# Mutating a nanobody against a Hyphomicrobiales DNA primase

The target was DNA primase from Hyphomicrobiales, possibly a single domain of it: MKRRRINFERVASAALAAAPSIVSRWLPDGRREGVEWVARNPKRGDRRHGSLKINLSTGKWADFATGDGGRDLVALAAFLFDLKQPEAAEKVAGMLGVMAYDD

The starting nanobody, numbered sequentially rather than by an antibody scheme: EVQLVESGGGLVQPGGSLTLSCAASGFTFSDNWMAWYRQAPGKKRELVAYIDDDGDTDYMDSVKGRFTISRDNAKNSVYLQMNSLRAEDTAVYYCAKSNGDSSSYTFSSYAYWGQGTLVTVSS

In silico complex, binder last:
Amino acid sequence: MKRRRINFERVASAALAAAPSIVSRWLPDGRREGVEWVARNPKRGDRRHGSLKINLSTGKWADFATGDGGRDLVALAAFLFDLKQPEAAEKVAGMLGVMAYDD
Amino acid sequence: EVQLVESGGGLVQPGGSLTLSCAASGFTFSDNWMAWYRQAPGKKRELVAYIDDDGDTDYMDSVKGRFTISRDNAKNSVYLQMNSLRAEDTAVYYCAKSNGDSSSYTFSSYAYWGQGTLVTVSS
Repeated sequence: MKRRRINFERVASAALAAAPSIVSRWLPDGRREGVEWVARNPKRGDRRHGSLKINLSTGKWADFATGDGGRDLVALAAFLFDLKQPEAAEKVAGMLGVMAYDD
Repeated sequence: EVQLVESGGGLVQPGGSLTLSCAASGFTFSDNWMAWYRQAPGKKRELVAYIDDDGDTDYMDSVKGRFTISRDNAKNSVYLQMNSLRAEDTAVYYCAKSNGDSSSYTFSSYAYWGQGTLVTVSS
């Protein structure tokens, strides 16, 4: 069966609505600092404090020490769990109980 | 074909200024996040600054207040204004674009890099 079109915006929007719960689950060693979740990047060997920053209001995230970043929490899932973007969207949608596909 | 061509590097004294430019082609420039990376000899490449498709920016901590990223969508160009340069800013600077053309995802790592432009800060 041909793969249907993924609604990335719907999945990202649903993830953003639950952002504090999601980031605390994915990055439990982090902490909230204002509008950001600040955590050690689990893909780094360097244990300096919080290089990975996630904006809980927008879902944008970056680690300036490694040069990685993304627009939303679907991209963050892809980064953290070594998934391709469509796979990350499906996994996040399943976790949230939302429909990943249009139709 | 995606092309990113950096220019504007050179030798400058500490405290000096330099403007880097990146001319882009082969993709829809206005839909993409753009970034500057740098790599000093023997060090890992690091993200210096990015500018998203709405014009919002962010910077690594050590360059905040000294560097300004900007874009000109009419000229398909991105710029890095570097002021108050320090020896630690010596590196090859690379222009990069976000991964893919889809507006649903901007980057988890940049897929395309320019050839780089060397900035040397030395007295």

All the structures and binding outcomes described here came from computation, and none was measured.

## Variant 1: D56N and S108E

The binder's Asp56, in CDR2, formed a salt bridge with target Lys60, while Ser108 in CDR3 only grazed target Asp68. With Asn and Glu in their places, predicted affinity fell, and the starting design remained the incumbent.

The variant could not be placed reliably on the target. Removing a charge that paired with Lys60 and adding an acid near Asp68 were both plausible causes.

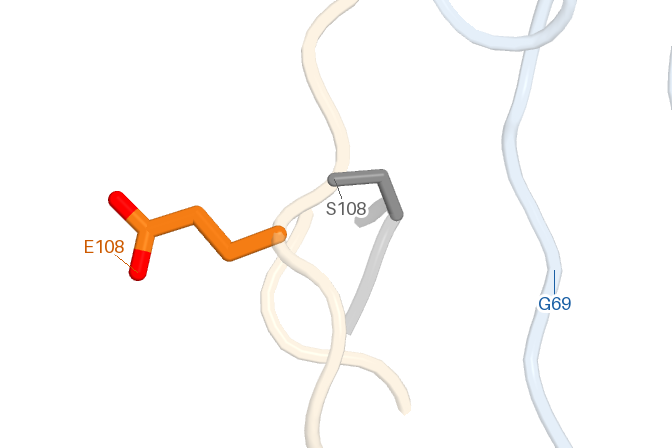
S108E near target Gly69, with the old side chain in gray, the new one in orange and the target in blue. These views use one predicted model apiece and draw its polar contacts as dashes; a bond that most other predictions lack is treated as absent in the text.

## Variant 2: S104L and T106I

Two small polar CDR3 residues became aliphatic: Ser104, which brushed target Gln85, and Thr106, which brushed target Gly70. The pair was predicted to be advantageous and was carried forward.

Leu104 packed against Gln85, while Ile106 lay on target Gly70 and Arg71 and made a main-chain hydrogen bond with target Gly69. The larger nonpolar side chains probably seated the loop more closely, though neither mutation was tested alone.

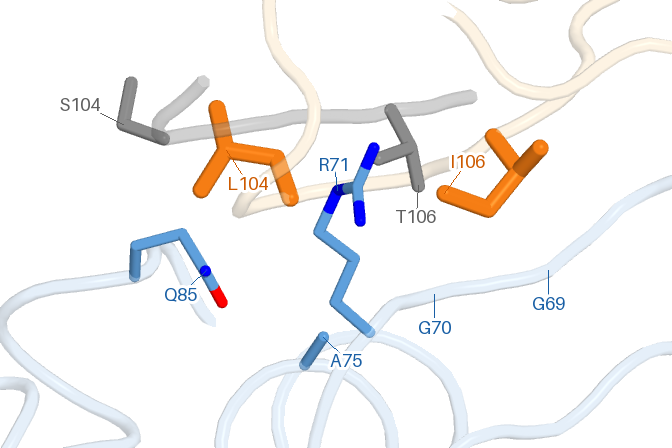
T106I and S104L with target Gly69, Gly70, Arg71 and Gln85, the old binder overlaid on the new pose.

## Variant 3: Y59P

Proline replaced CDR2 Tyr59, whose backbone was hydrogen-bonded to target Lys53. Predicted affinity fell sharply, and the incumbent stood.

No dependable pose emerged. Proline lacks an amide hydrogen and restricts the main chain, so it may have distorted the stretch that presented binder Asp58 and Met60 to target Phe64.

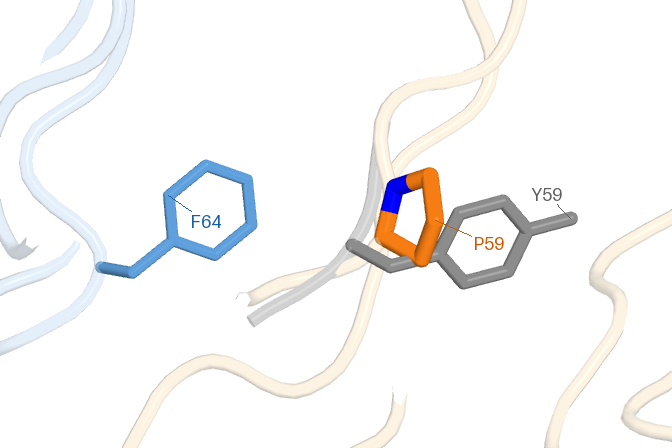
Y59P beside target Phe64, the variant overlaid on the earlier design's pose.

## Variant 4: D58T

Asp58 in CDR2 rested against target Phe64, close to the like charge of target Glu36. Changing it to threonine was predicted to be very damaging, and the aspartate stayed.

The variant had no convincing placement. Any relief from repulsion was apparently outweighed, perhaps because the carboxylate also attracted nearby target Lys53, or because a branched side chain fitted poorly against Phe64.

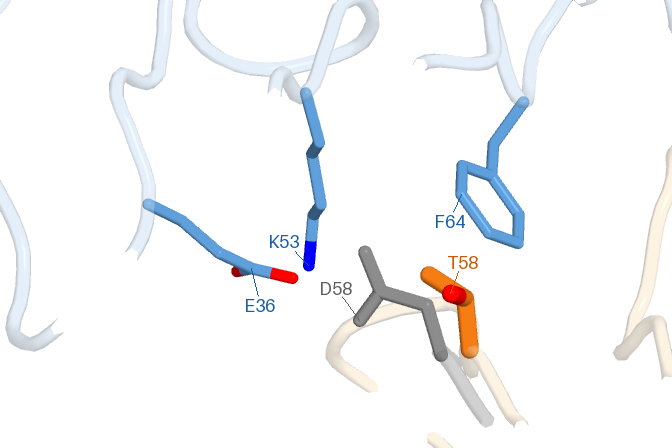
D58T among target Glu36, Lys53 and Phe64.

## Variant 5: G100F and L104G

In CDR3, Gly100, which had no persistent target contact, became phenylalanine, and Leu104, which lay against target Gln85, became glycine. Predicted affinity rose, making this the incumbent.

Phe100 packed against target Arg71. Binder Tyr105 picked up contact with Gln85, and Ile106 reached target Trp61 and Phe79. An aromatic ring suits arginine's flat, cationic end, and glycine may have let the loop settle toward the hydrophobic residues, but the contributions could not be separated.

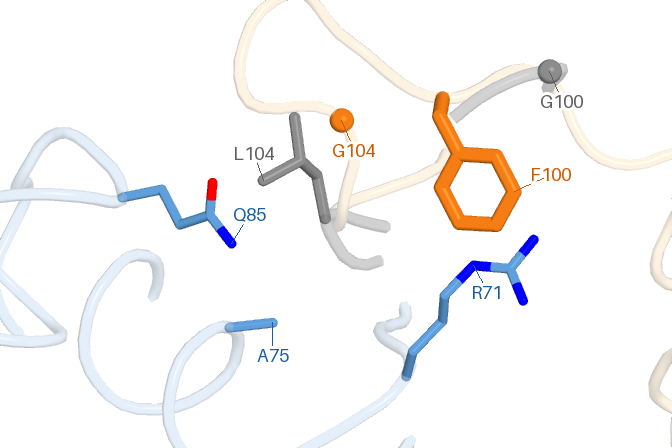
L104G and G100F with target Arg71, Ala75 and Gln85.

## Variant 6: S103G and Y105W

Binder Ser103 touched target Gln85, and Tyr105 lay against target Arg71 and Gln85. Replacing them with glycine and tryptophan was predicted to be harmful, so neither was kept.

Gly103 made a backbone hydrogen bond to Gln85, but Trp105 only skimmed target Gly69, Ala75, Phe79 and Gln85. Binder Ile106 lost its packing with target Trp61 and Phe79, suggesting that the bulkier ring had displaced the loop.

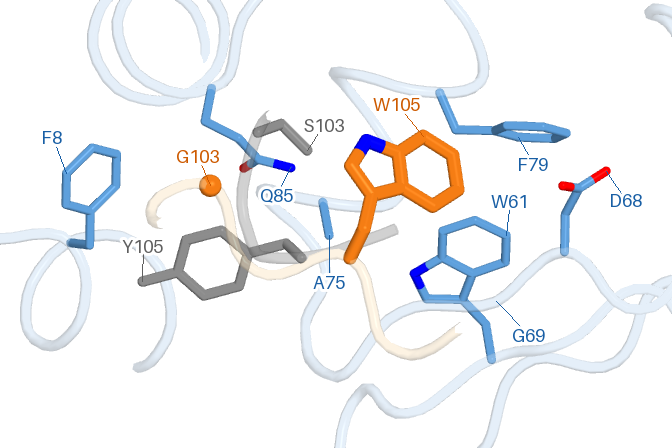
Y105W and S103G with target residues including Trp61, Gly69, Ala75, Phe79 and Gln85.

## Variant 7: Y105W

Here tryptophan alone replaced Tyr105, the binder's ring against target Arg71 and Gln85. Predicted affinity fell, and the incumbent was retained.

Trp105 made only glancing contact with target Gly69. Binder Ile106 again left target Trp61 and Phe79, and Phe107 lost its main-chain hydrogen bond with Gly69. The indole seemed sufficient to unsettle its neighbours.

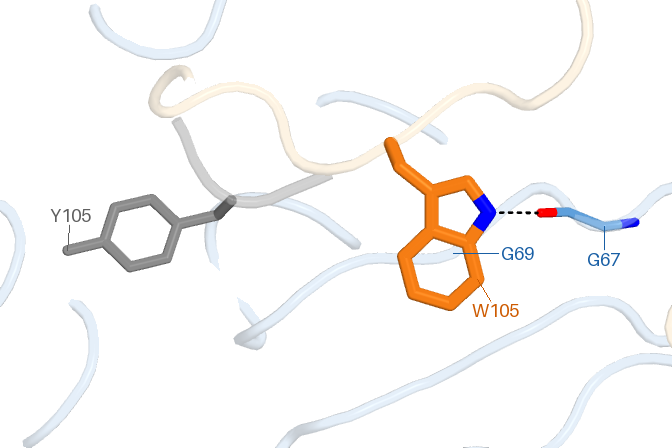
Y105W with target Gly67 and Gly69, the old binder overlaid on the new pose.

## Variant 8: S103G

Glycine alone replaced binder Ser103, which packed against target Gln85. The mutation was predicted to be severely damaging and was dropped.

Gly103 scarcely reached Gln85. Binder Tyr37 gained a hydrogen bond to the backbone of target Gly67, but Trp33 left target Gly70, and Asp53 and Asp56 lost their salt bridges to target Arg71 and Lys60, respectively. A glycine next to Gly104 may have loosened this particular loop and shifted the pose, though that did not explain why the penalty was milder alongside Y105W.

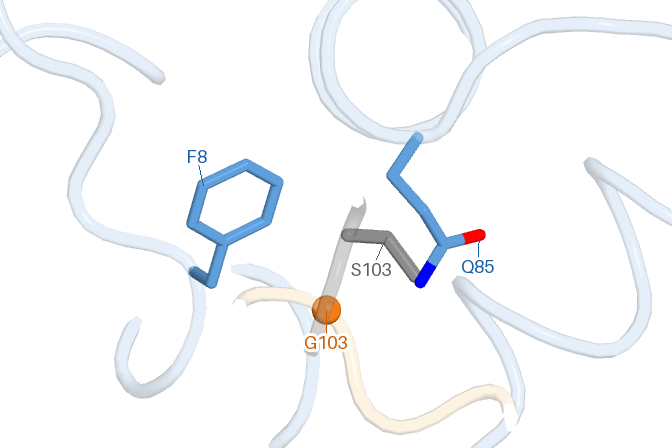
S103G with target Phe8 and Gln85, the old binder overlaid on the new pose.

## Variant 9: S98L

Ser98, near the base of CDR3, had no lasting contact with the target. Leucine there was predicted to be helpful and joined the incumbent.

Leu98 made no lasting contact either. Binder Tyr37 gained a hydrogen bond to the backbone of target Gly67, and Phe107 packed on that glycine. Meanwhile Trp33 left target Gly70, and Asp53 and Asp54 lost salt bridges to target Arg71 and Lys60, respectively. These exchanges did not clearly explain the gain; leucine may have supported the loop from within.

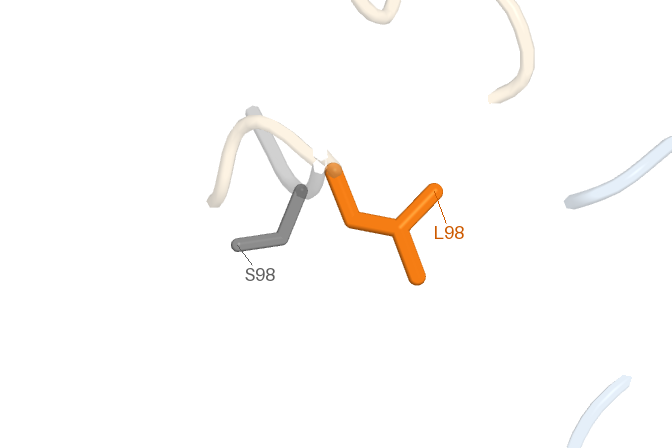
S98L, with no target residue near enough to be drawn.

## Variant 10: D52Q and G104E

Asp52 in CDR2 formed a salt bridge with target Lys60, and the backbone of binder Gly104 was hydrogen-bonded to target Arg71. With glutamine and glutamate substituted, predicted affinity fell steeply, and both were discarded.

The modelled pose was too uncertain to read. Glutamine might have been too long for the space beside Lys60, or position 104 might have needed a backbone shape that favours glycine.

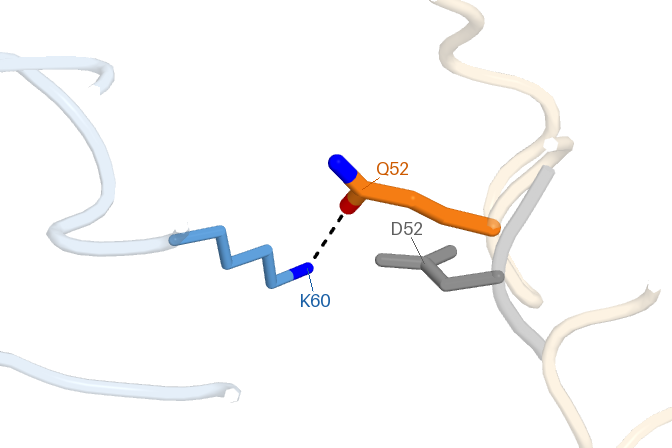
D52Q beside target Lys60.

## Variant 11: F107Q

Phe107 in CDR3 lay across target Gly67, Asp68 and Gly69, sharing a main-chain hydrogen bond with Gly69. Glutamine was predicted to be harmful here, and phenylalanine stayed.

Gln107 merely brushed Asp68. Binder Asp53 and Asp54 recovered their salt bridges and Phe100 reached target Gly70, but hydrogen bonds vanished from Tyr37 to Gly67 and from Gly104 and Tyr105 to target Arg71. A glycine-rich stretch exposes flat backbone, which a ring probably covered better than a flexible amide.

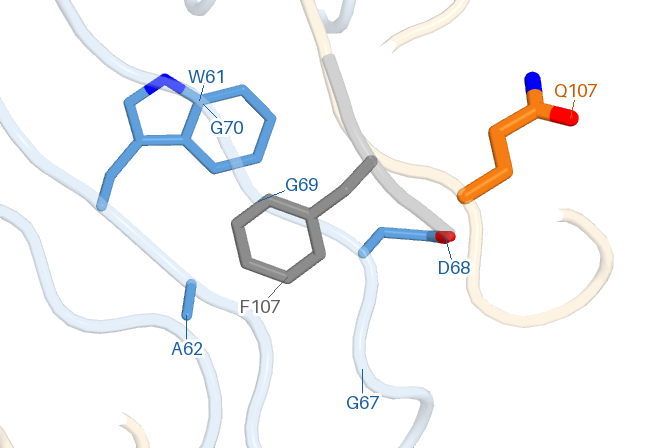
F107Q with target Trp61, Ala62 and Gly67 through Gly70.

## Variant 12: Y59F and F100P

Binder Tyr59, bonded through its backbone to target Lys53, became phenylalanine, while Phe100, against target Arg71, became proline. There was a large fall in predicted affinity, and the incumbent held.

Phe59 kept the backbone bond, and Pro100 still touched Arg71. Binder Tyr105 lost its main-chain bond with Arg71, Gly104 switched to bonding that residue's backbone, and Asp53 regained its salt bridge. Ser103 also gained a backbone bond to target Gln85. The rearrangement pointed to proline reshaping CDR3, although a cost from the missing tyrosine hydroxyl could not be excluded.

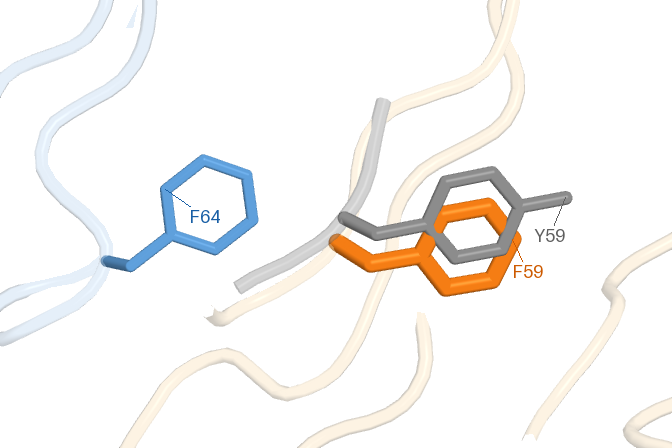
Y59F beside target Phe64.

## Variant 13: F100D

Aspartate replaced the binder's Phe100 ring, which rested on target Arg71. Predicted affinity fell, and the mutation was not kept.

Asp100 did form a salt bridge with Arg71, while binder Tyr105 reached target Ala75 and Ser108 bonded to target Asp68. However, Gly104 and Tyr105 lost their hydrogen bonds to Arg71, and Tyr105 no longer packed on it. The ion pair was apparently a poor trade for enclosing the arginine with rings and backbone.

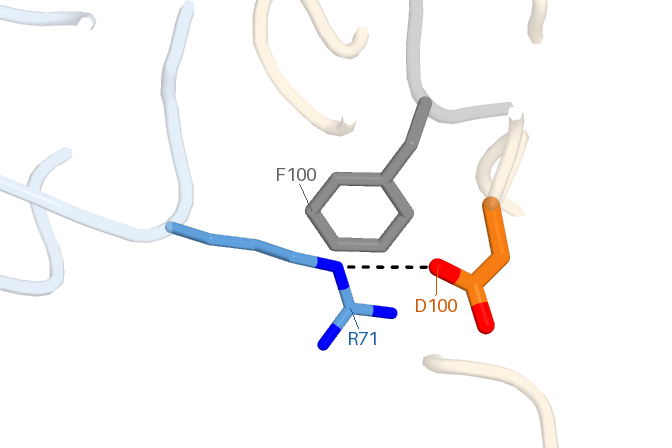
F100D with target Arg71, the old binder overlaid on the new pose.

## Variant 14: D52A

Binder Asp52, salt-bridged to target Lys60, was trimmed to alanine. This was predicted to be advantageous, and the variant became the incumbent.

Ala52 packed against Lys60, binder Asp54 regained its salt bridge to that lysine, and Asp56 added packing on it. In CDR3, Ile106 reached target Ala75. A methyl group probably suited the lysine's aliphatic stem, leaving its charged tip to a less crowded set of acids.

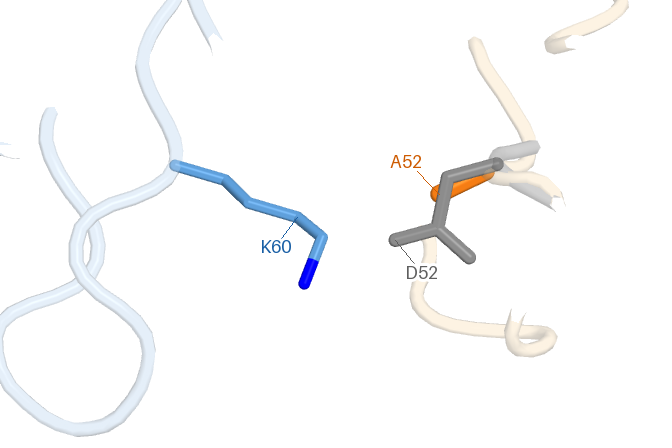
D52A beside target Lys60.

## Variant 15: S103G and Y105W

These mutations returned on an incumbent now carrying Leu98 and Ala52. Binder Ser103 touched target Gln85, while Tyr105 packed on target Arg71, Asp72 and Gln85 and bonded to the Arg71 backbone. Once more the pair was predicted to be damaging and was set aside.

Neither new residue held a steady target contact. Binder Gly104 lost its bond to Arg71, Ile106 left target Ala75, and Asp58 lost a salt bridge with target Lys53. As before, tryptophan appeared to fit poorly where tyrosine had sat.

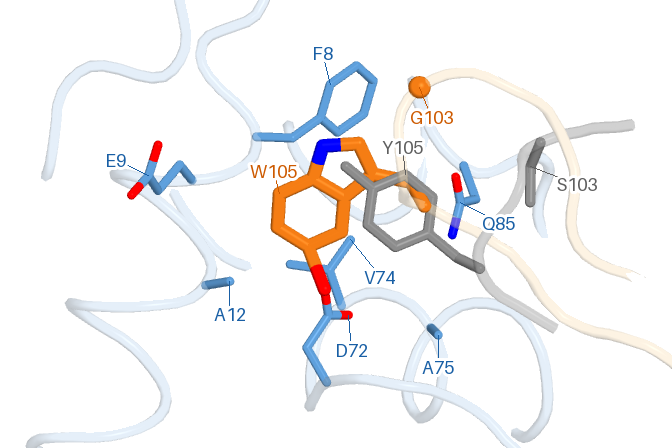
Y105W and S103G with target residues including Phe8, Asp72, Ala75 and Gln85.

## Variant 16: S103G and Y110I

Binder Ser103, against target Gln85, became glycine, and Tyr110, a CDR3 residue without regular target contact, became isoleucine. Together they were predicted to be tolerated, with essentially no change, and the incumbent stayed.

Neither new residue engaged the target consistently, and the other contacts held. The Ser103 contact was therefore dispensable here. Leu98, Ala52 or Ile110 may have buffered the glycine, but the contacts did not show how.

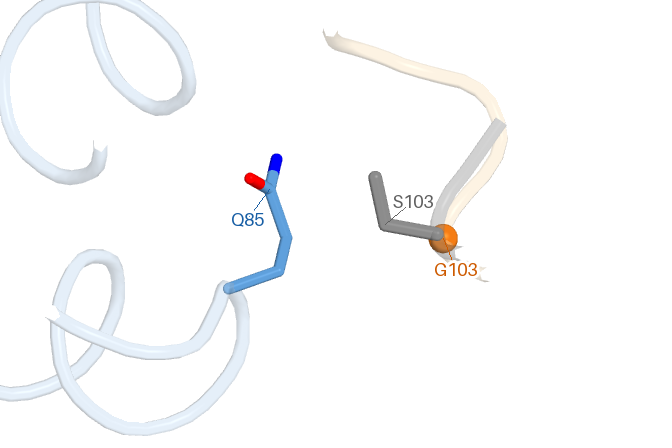
S103G beside target Gln85.

## Variant 17: A52Q and S108Q

Glutamine replaced both binder Ala52, which packed on target Lys60, and Ser108, which lightly touched target Gly67 and Asp68. Predicted affinity fell a long way, and neither mutation was retained.

No trustworthy pose was found. Both variants containing Gln52 had now behaved this way, consistent with crowding beside Lys60, although each carried a second mutation.

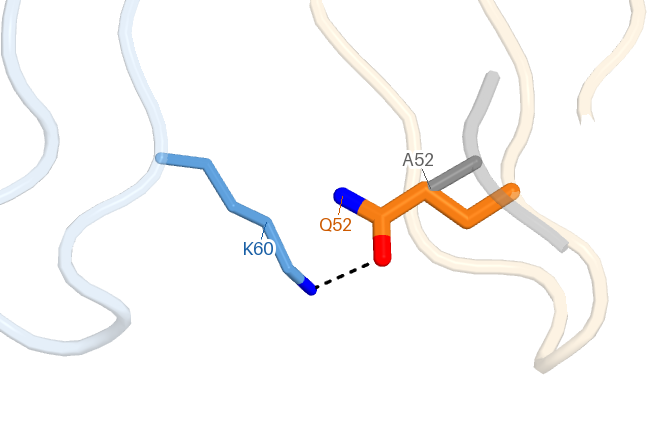
A52Q beside target Lys60.

## Variant 18: T28I and A52D

Thr28 in CDR1, with no stable target contact, became isoleucine, and Ala52, against target Lys60, reverted to aspartate. The combination was predicted to be harmful, leaving the incumbent in place.

Ile28 remained uninvolved. Asp52 restored its salt bridge with Lys60, but binder Asp54 lost its own, and Asp56 stopped packing on the lysine. This reversed changes seen with D52A, making the reversion the likelier cause.

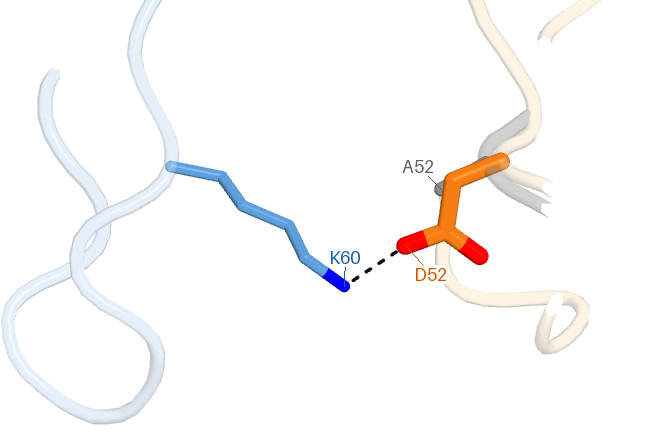
A52D beside target Lys60.

## The resulting design: D52A, S98L, G100F, S104G and T106I

Variant 14 was the best overall, with a confidently modelled interface and predicted affinity far above that of the start.

Its sequence was: EVQLVESGGGLVQPGGSLTLSCAASGFTFSDNWMAWYRQAPGKKRELVAYIADDGDTDYMDSVKGRFTISRDNAKNSVYLQMNSLRAEDTAVYYCAKLNFDSSGYIFSSYAYWGQGTLVTVSS

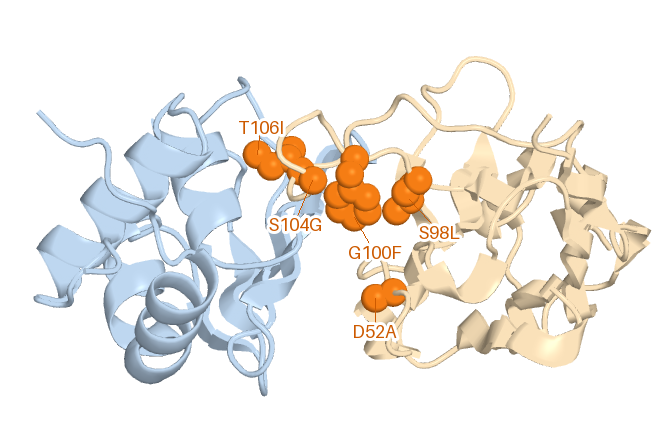
The whole final complex, with the target in pale blue, the binder in pale orange and side chains that differ from the start as orange spheres.

## What the predictions favoured against this target

In CDR3, the predictions favoured rings and nonpolar side chains, supported by backbone hydrogen bonds. Binder Phe107 covered target Gly67 through Gly70, Phe100 and Tyr105 packed on target Arg71, and Ile106 met target Ala75 and Phe79. Gly104 offered its backbone to Arg71, while leucine at 98 appeared to help indirectly.

Around target Lys60, they favoured a small nonpolar residue at binder position 52, with Trp33 and Tyr50 packing alongside and Asp54 and Asp56 supplying the charge. Binder Leu47, Tyr50, Asp58 and Met60 surrounded target Phe64. Binder Asp58 and Asp61 paired with target Lys53, and binder Lys64 with target Glu36, although the framework positions were never varied.

The predictions disfavoured proline at 59, threonine at 58, aspartate at 100, tryptophan at 105 and glutamine at 107. Glutamine at 52, asparagine at 56 and proline at 100 were suspect but appeared only in pairs, and glycine at 103 ranged from very damaging to tolerated with context. At binder positions 52 and 100, packing against the target's long basic side chains was predicted to serve better than a direct salt bridge.